User: How does a binder grip a helical surface where acidic side chains sit among greasy ones? The target is a MerR family transcriptional regulator from Bacillales, and the binder is a nanobody.

Target: MKDVLTIGQLAKQANISPSAIRFYESIGIIPNPKRVNGQRRYTMETLDQLQFIQTAQSAGFNNKEIIMLLEGFDDEIIPSKRWNEMATAKCRELEEKKTKIDTMMNILSNGLQCTCSTWSECLSKVDSSGICN

Starting nanobody: QVQLQESGGGLVQPGGSLRLSCAASGRISSTVYWSWFRQAPGKEREFVAVASGLFGNTFYADSVQGRFTVSRDDAKNTVYLQMNSLKPEDTAVYYCAIEGGLFSRSPYEYWGQGTQVTVSA

Predicted complex (target, then binder):
């Protein structure tokens, strides 16, 4: 992959600060860049890595899990047993969070349709299904 | 095992437009990087544009930014390079290439044979 991006271009496209990029380099989550004429130069792969990291973090993946995914799995194109176990556990964890998020969205959405004037009043009118009574 | 075939090159006047296509034979991952390079006579091959399949990122050489647009059609295993506002300096053989995607542990790289683009009055 050709090293075509400056740190400024990478930061802009990834919507992340240059200092955060340097932090990721320092802790080894992304590779150290090559230097061209004394300046750091980054690849499109590094841009994809940053976007993957941000997406995975938002979904609740920890750094160890993210590193495992980015490094791939030893000797196989198809995911290994370790990968499958991690992915299955994380999917279950995410499904539990999704249920809680849906509940809160129902409470807020239905509460906005209520004619109550205080949160205390709204909470007493909204049942466990998030329906205003 | 993957072969790339460029098409769409030719002779065009300055200020004109041309659209290059590059089709891949065989099965390729949707996460590959598609790139365009060009080489003018007596010069080193230079980067033109790249498109990522994973997040849809594109990037362009400064010399073509704003005039060229790379795009891809995954259903046809094809990448395009739309070249507008062409200049004599754009005269070159244009090559497409693909490289392994983000999760590829083994690097791979395939190149096309090239297509000639000539911009002259």
């Amino acid at each position: 992959m050709k090293d075509v991006l400056t740190i400024g271009q990478l930061a802009k496209q990834a919507n992340i600060s240059p200092s955060a990029i340097r932090f990721y380099e320092s802790i080894g989550i992304i590779p150290n860049p090559k230097r061209v004429n004394g300046q750091r130069r980054y690849t499109m792969e590094t841009l994809d890595q940053l976007q993957f990291i941000q997406t995975a973090q938002s979904a609740g993946f920890n750094n160890k899990e993210i590193i495992m995914l980015l490094e791939g799995f030893d000797d196989e194109i198809i995911p290994s047993k370790r990968w499958n176990e991690m992915a299955t556990a994380k999917c279950r964890e995410l499904e539990e969070k999704k249920t809680k998020i849906d509940t809160m969205m129902n409470i807020l959405s239905n509460g906005l349709q209520c004619t109550c004037s205080t949160w205390s009043e709204c909470l007493s009118k909204v049942d466990s299904s998030g329906i205003c009574n | 095992q993957v072969q790339l075939q460029e098409s769409g090159g030719g002779l065009v006047q300055p200020g004109g437009s041309l659209r290059l296509s590059c089709a891949a034979s065989g099965r390729i991952s949707s996460t590959v990087y598609w790139s365009w390079f060009r080489q003018a006579p007596g010069k080193e091959r230079e980067f033109v544009a790249v498109a990522s399949g994973l997040f849809g990122n594109t990037f362009y050489a400064d010399s073509v930014q704003g005039r060229f647009t790379v795009s891809r059609d995954d259903a046809k295993n094809t990448v395009y390079l739309q070249m507008n506002s062409l200049k004599p300096e754009d005269t070159a053989v244009y090559y497409c290439a693909i490289e392994g995607g983000l999760f590829s542990r083994s690097p791979y790289e395939y190149w096309g044979q090239g297509t000639q683009v000539t911009v002259s009055a």

Advisor: It has to cover the greasy patches while giving buried charges polar partners. The structures and outcomes here are all computed by a prediction model, with no assay behind them. Numbering runs sequentially along each chain, without an antibody scheme. Swaps are always in the nanobody, and each variant is built on and compared with the incumbent, the best design so far.

User: Take arginine in place of Tyr33, Asn57 and Glu99, and alanine in place of Pro107. Tyr33 (CDR1) and Asn57 (CDR2) hydrogen-bond to target Asp48; in CDR3, Glu99 touches target Met1 and Pro107 has no steady contact. Is this expected to enhance or reduce affinity?

Advisor: It is expected to reduce it sharply. No reliable pose emerges. Long, charged arginines may fit poorly around Asp48, but no single swap can be blamed.

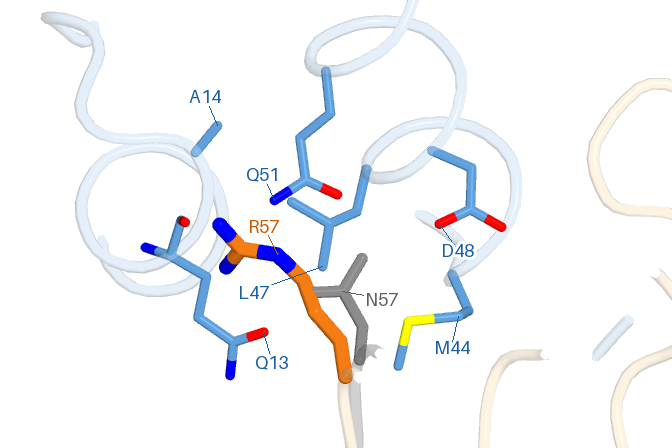
Arginine in place of Asn57, overlaid on the earlier pose near target Met44, Asp48 and Gln51, with the old side chain gray, the new orange and target residues blue. Here and below, any dashes link polar atoms that lie close in one sampled model; some don't hold up in repeat predictions, and the text doesn't count them.

User: Next is tryptophan in place of Tyr33 and Phe59, phenylalanine in place of Asn57 and serine in place of Glu99. Phe59, in CDR2, covers target Val4, Leu5 and Gln9. Does this cost any binding?

Advisor: Yes, much predicted binding is lost, and the model cannot place the nanobody confidently. Bigger rings may crowd the site while removing hydrogen bonds to Asp48.

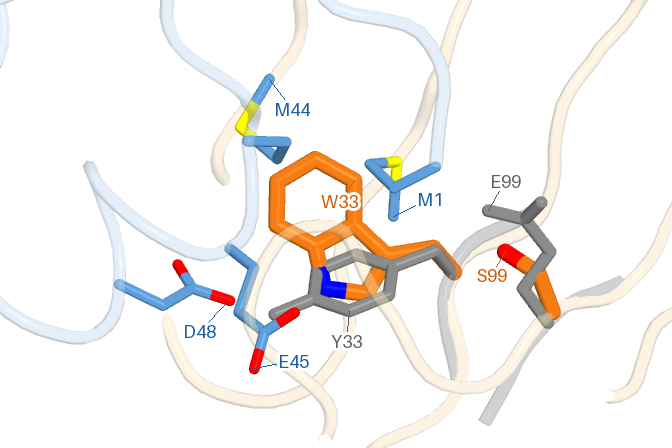
Tryptophan in place of Tyr33 and serine in place of Glu99, overlaid near target Met1, Met44, Glu45 and Asp48.

User: I need a binder at least as good as the incumbent. Does glutamate in place of Ala97 with arginine in place of Ser104 clear that bar? Neither CDR3 residue has a steady contact.

Advisor: Yes, it is predicted to surpass it, and becomes the incumbent. Arg104 forms a salt bridge with target Asp75, while Glu97 finds no steady partner. Charge pairing plausibly helps, though the swaps are not separated.

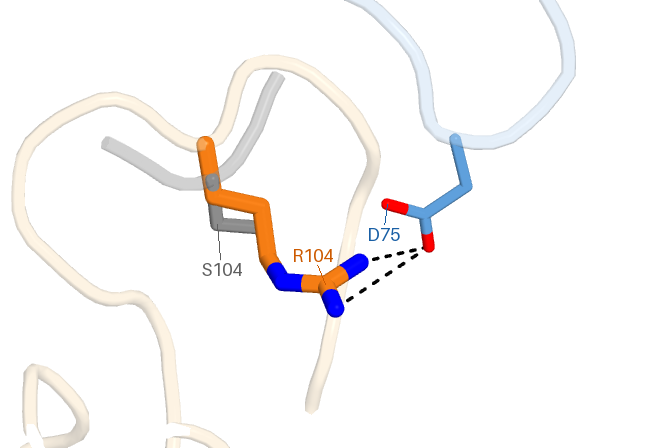
Arginine in place of Ser104, beside target Asp75.

User: Does binding survive lysine in place of Tyr33 and valine in place of Thr58? The tyrosine lies against target Met44, Glu45 and Asp48; Thr58's backbone bonds to target Gln13.

Advisor: No, predicted binding weakens greatly, leaving no dependable pose. A positive charge may be a poor substitute for the ring, even beside acids.

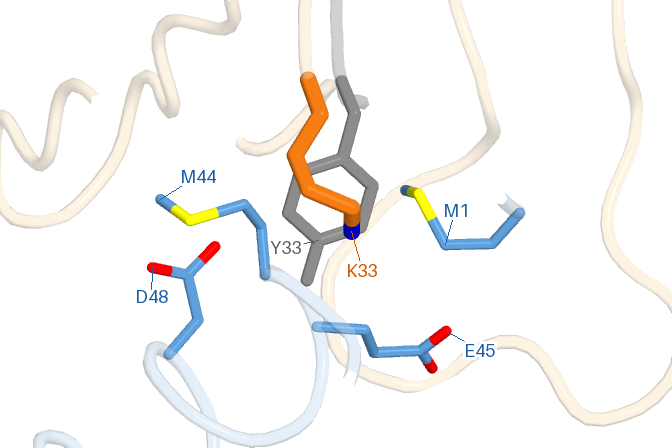
Lysine in place of Tyr33, near target Met44, Glu45 and Asp48.

User: What about phenylalanine in place of Tyr33 and asparagine in place of Phe55, which rests on target Asp48, Gln51 and Phe52? Enhancing or reducing?

Advisor: It is expected to be strongly reducing, with the pose unresolved. Phe33 lacks the hydroxyl for bonding to Asp48, a plausible cause, but Asn55 could contribute.

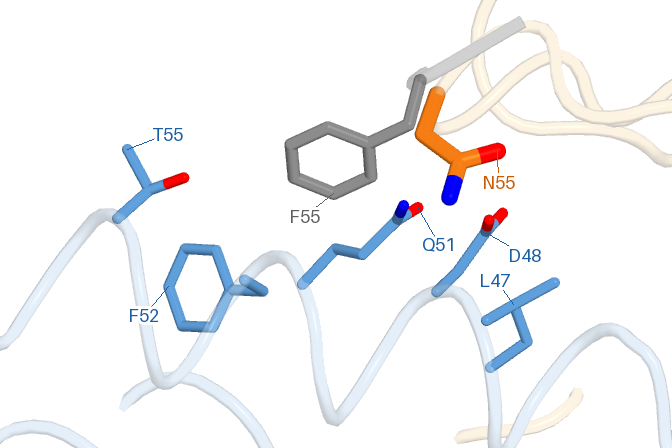
Asparagine in place of Phe55, overlaid near target Asp48, Gln51 and Phe52.

User: Is there a cost to aspartate in place of Tyr33 and serine in place of Arg105, which pairs with target Glu71?

Advisor: Yes, a large predicted loss, with no convincing pose. Asp33 would face target Glu45 and Asp48, so repulsion may compound the missing salt bridge.

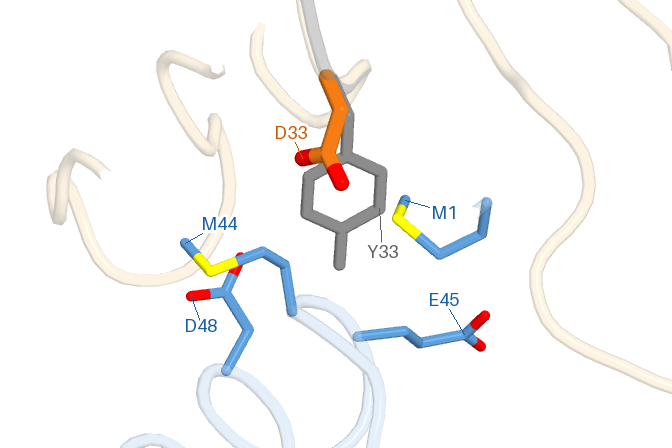
Aspartate in place of Tyr33, overlaid near target Glu45 and Asp48.

User: Does threonine in place of Phe55 with tyrosine in place of Asn57 clear the bar? Asn57 bonds to target Asp48 and Gln51 and touches Met44 and Leu47.

Advisor: No, it is predicted to fall far short, and its placement is uncertain. Tyrosine may be too large where the compact amide fits.

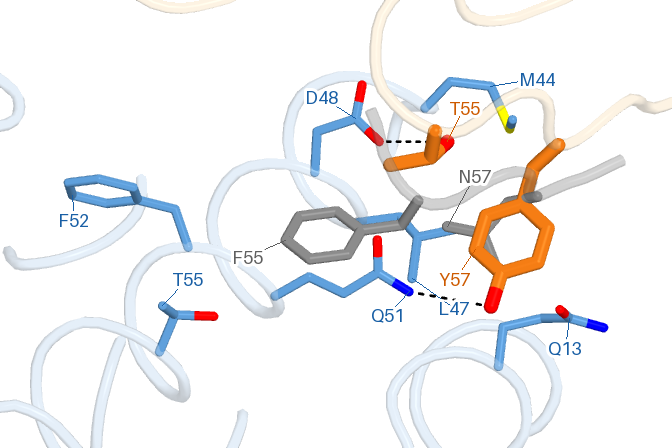
Tyrosine in place of Asn57 and threonine in place of Phe55, near target Leu47, Asp48 and Gln51.

User: Consider histidine in place of Tyr33, threonine in place of Ser52, phenylalanine in place of Leu54 and alanine in place of Phe59. In CDR2, Ser52 bonds to target Asp48 and Leu54 grazes it. Does binding survive intact?

Advisor: No, it weakens in the prediction. Thr52 keeps the bond and Phe54 reaches target Phe52, but His33 loses Asp48 and Ala59 leaves target Val4, Leu5 and Gln9. Those losses probably outweigh the gains.

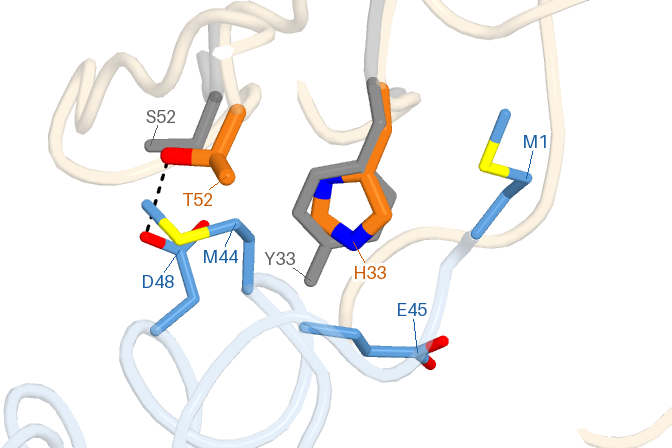
Histidine in place of Tyr33 and threonine in place of Ser52, near target Met44, Glu45 and Asp48.

User: Is tyrosine in place of Phe55 with methionine in place of Phe103 enhancing or reducing? Phe103, in CDR3, contacts target Phe52, Leu69 and Leu70.

Advisor: It is expected to be neither, so the incumbent stays. Tyr55 keeps the old ring's contacts. Met103 gives up its greasy partners and bonds through its backbone to target Glu45, while Arg104 loses its salt bridge. The contacts don't explain the even result.

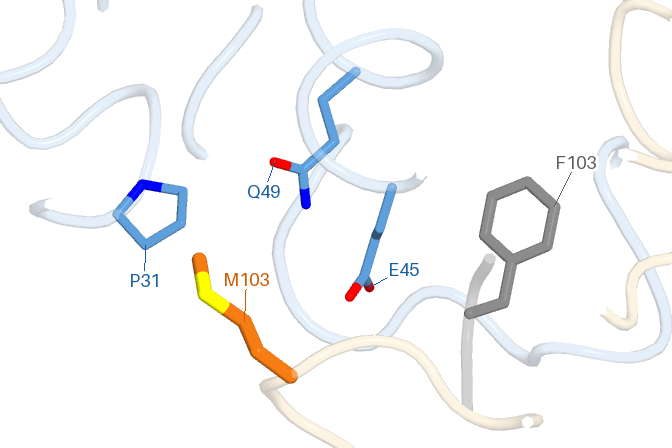
Methionine in place of Phe103, near target Glu45 and Gln49, with the old binder overlaid.

User: Does phenylalanine in place of Leu54 with serine in place of Phe55 cost anything? Leu54 only brushes target Asp48, while Phe55 covers it, Gln51 and Phe52.

Advisor: No, it gains predicted binding and is the new incumbent. Phe54 lies against Asp48 and Ser55 hydrogen-bonds to it. Shifting the ring along the loop may preserve cover while adding a polar partner.

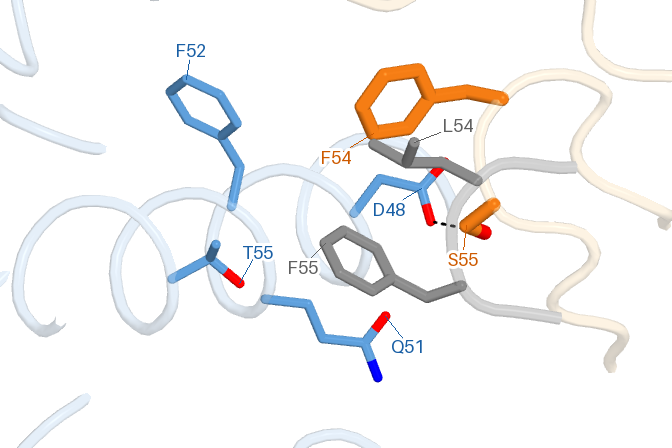
Phenylalanine in place of Leu54 and serine in place of Phe55, near target Asp48, Gln51 and Phe52.

User: Take serine in place of Val32 and Gly100, glycine in place of Leu102 and lysine in place of Pro107. Only Leu102 has steady contacts, with target Glu45 and Gln49. Does this clear the bar?

Advisor: Yes, the prediction puts it ahead, and all four swaps carry forward. Lys107 forms a salt bridge with Glu45, Gly102 hardly touches the target and the serines have no steady partners. Phe103 gains target Asp48 and Asp74, so CDR3 may be settling more snugly.

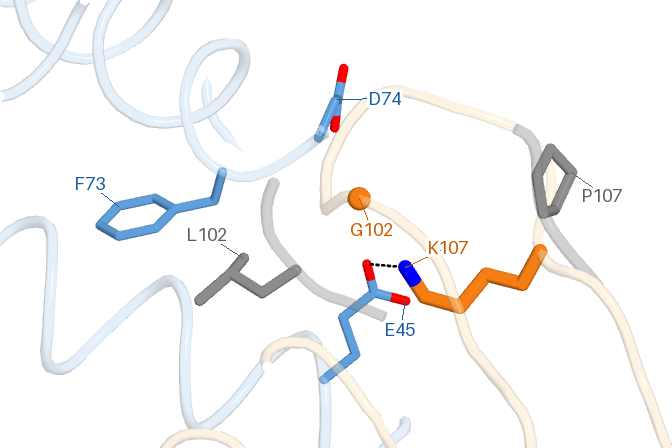
Glycine in place of Leu102 and lysine in place of Pro107, near target Glu45, Phe73 and Asp74, with the old binder overlaid.

User: Does binding survive arginine in place of Ser30, glutamine in place of Thr58, leucine in place of Phe59 and tyrosine in place of Glu99? The old residues meet target Glu76 (faintly), Gln13, the Val4 patch and Lys2, respectively.

Advisor: No, modelled binding drops steeply. Tyr99 adds a bond to target Glu45, but Arg30 finds no partner, Gln58 loses Gln13 and Leu59 loses Val4 and Gln9. A weaker hold on the target's N-terminal region is a likely reason.

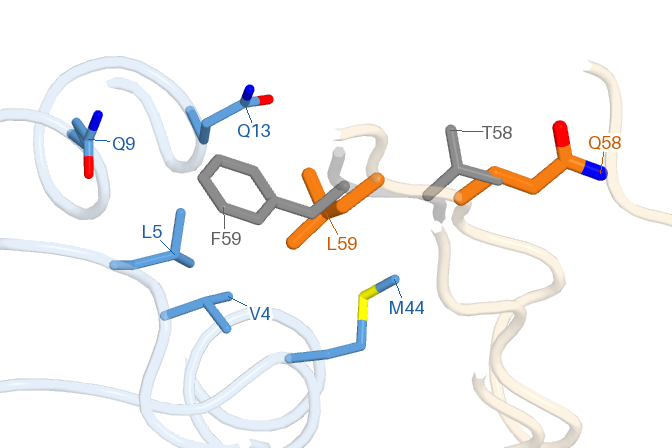
Leucine in place of Phe59 and glutamine in place of Thr58, near target Val4, Leu5, Gln9 and Gln13.

User: Is serine in place of Arg104 with glycine in place of Lys107 enhancing or reducing? Arg104 now bonds to the backbone of target Gly28 and Ile29; Lys107 pairs with target Glu45.

Advisor: It is expected to be reducing. Ser104 makes only a backbone bond to target Asp74, and Gly107 has no steady contact. The short residues apparently lack the reach and charge needed.

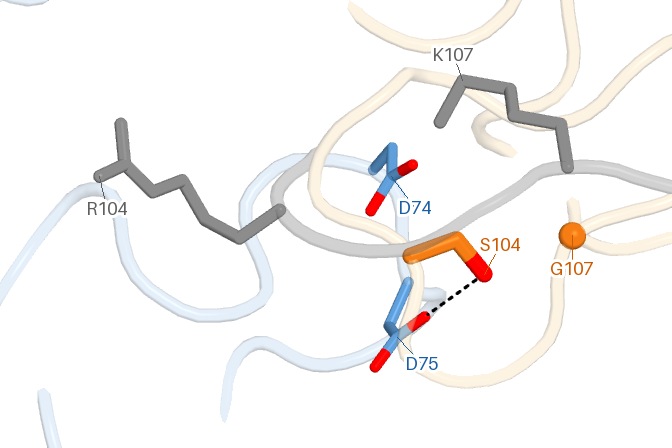
Serine in place of Arg104 and glycine in place of Lys107, with target Asp74 and Asp75 and the old binder overlaid.

User: Does aspartate in place of Glu97 with glutamate in place of Gly102 cost binding? Glu97 now pairs with target Lys2; Gly102 skims target Glu45, Phe73 and Asp74.

Advisor: Yes, predicted binding is lost. Asp97 keeps the salt bridge, and Glu102's backbone bonds to Glu45. The pose shifts and Phe103 loses target Asp48 and Asp74, perhaps because the added acid suits this acidic surface poorly.

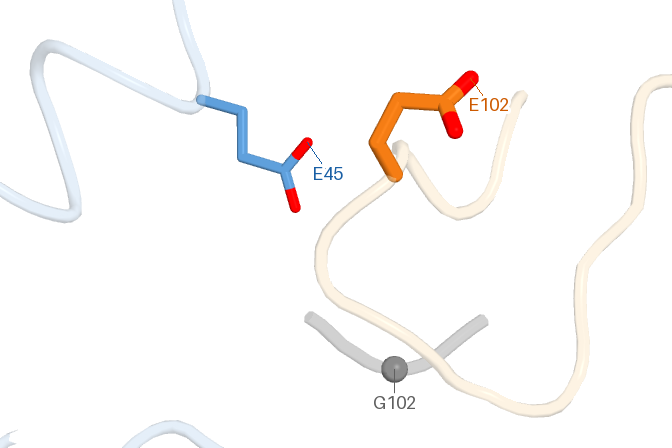
Glutamate in place of Gly102, beside target Glu45, with the old binder overlaid.

User: Does asparagine in place of Ser52 with leucine in place of Arg104 clear the bar? They hydrogen-bond to target Asp48 and the target's Gly28–Ile29 backbone, respectively.

Advisor: No, it falls far below in the prediction. Asn52 keeps its bond, but Leu104 only grazes target Phe73 and Asp74. The nanobody shifts and Phe54 loses its packing, possibly for want of the arginine's anchoring.

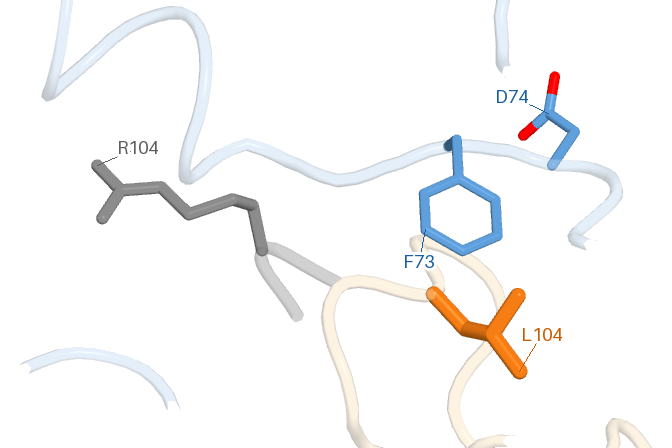
Leucine in place of Arg104, near target Phe73 and Asp74, with the old binder overlaid.

User: Does binding survive phenylalanine in place of Arg27, threonine in place of Phe59, glutamine in place of Glu97 and methionine in place of Phe103? The old residues touch target Ile77, the Val4 patch, Lys2, and a surface including Asp48, Leu70 and Phe73, respectively.

Advisor: No, it is predicted to weaken greatly. The pose moves, Phe27 and Gln97 lose their partners, and Thr59 retains only target Leu5. Met103 keeps Leu70 and Phe73 and appeared in an earlier neutral variant, so the other swaps may matter more.

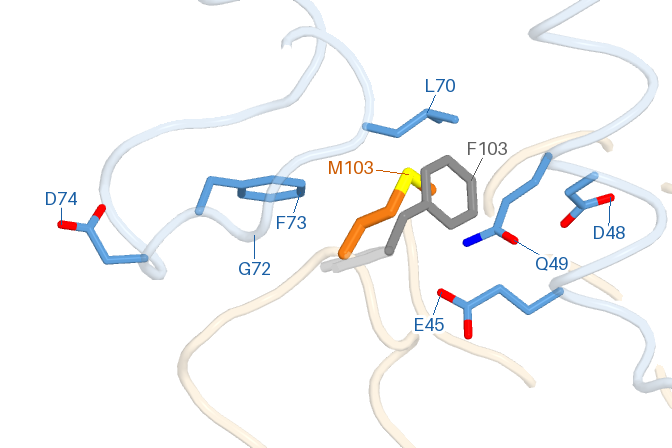
Methionine in place of Phe103, near target Glu45, Asp48, Leu70 and Phe73.

User: Is isoleucine in place of Ser52 with arginine in place of Lys107 enhancing or reducing? The old residues bond to target Asp48 and Glu45, respectively.

Advisor: It is expected to be strongly reducing, with no trustworthy pose. Arginine keeps the charge, so suspicion falls on isoleucine, which is bulkier and has no hydroxyl for Asp48.

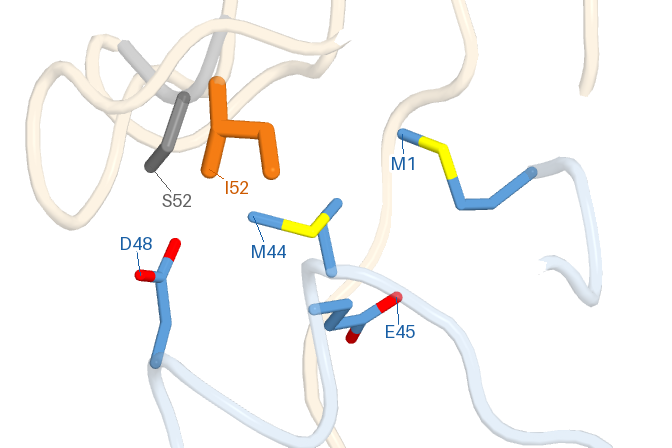
Isoleucine in place of Ser52, near target Met44, Glu45 and Asp48.

User: Which design comes out best, and what does this target want?

Advisor: The best carries Ser32, Phe54, Ser55, Glu97, Ser100, Gly102, Arg104 and Lys107. It is predicted to bind far better than the start, with a moderately confident interface.

Final nanobody: QVQLQESGGGLVQPGGSLRLSCAASGRISSTSYWSWFRQAPGKEREFVAVASGFSGNTFYADSVQGRFTVSRDDAKNTVYLQMNSLKPEDTAVYYCEIESGGFRRSKYEYWGQGTQVTVSA

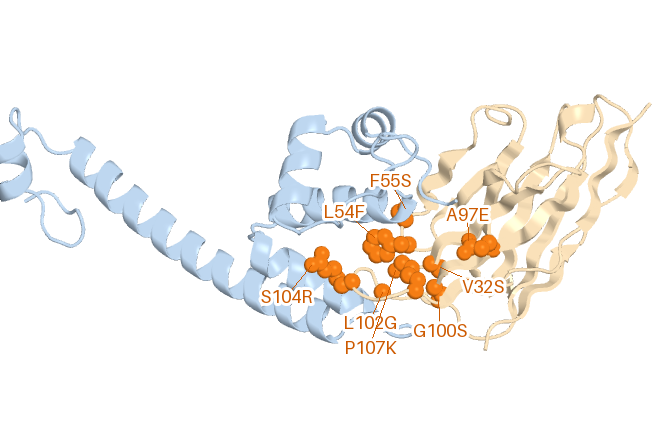
The final complex, with the target pale blue, the binder pale orange and side chains that differ from the start as orange spheres.

The predictions favor surrounding target Asp48 with neutral hydrogen-bond donors, the nanobody's Tyr33, Ser52, Ser55 and Asn57, with Phe54 alongside. They favor an aromatic ring at binder position 59 over target Val4 and Leu5, and a hydrophobic side chain at 103 against target Leu70 and Phe73. Farther out, they favor complementary charges: Lys107 for target Glu45, Arg105 for target Asp74 and an acid at 97 for target Lys2, with Arg104 reaching the target's backbone.

They argue against replacing Tyr33, enlarging Ser52 or Asn57, shrinking Phe59, putting an acid at 102 or removing CDR3's positive charges. Every variant changes several residues, so each of these preferences is an inference.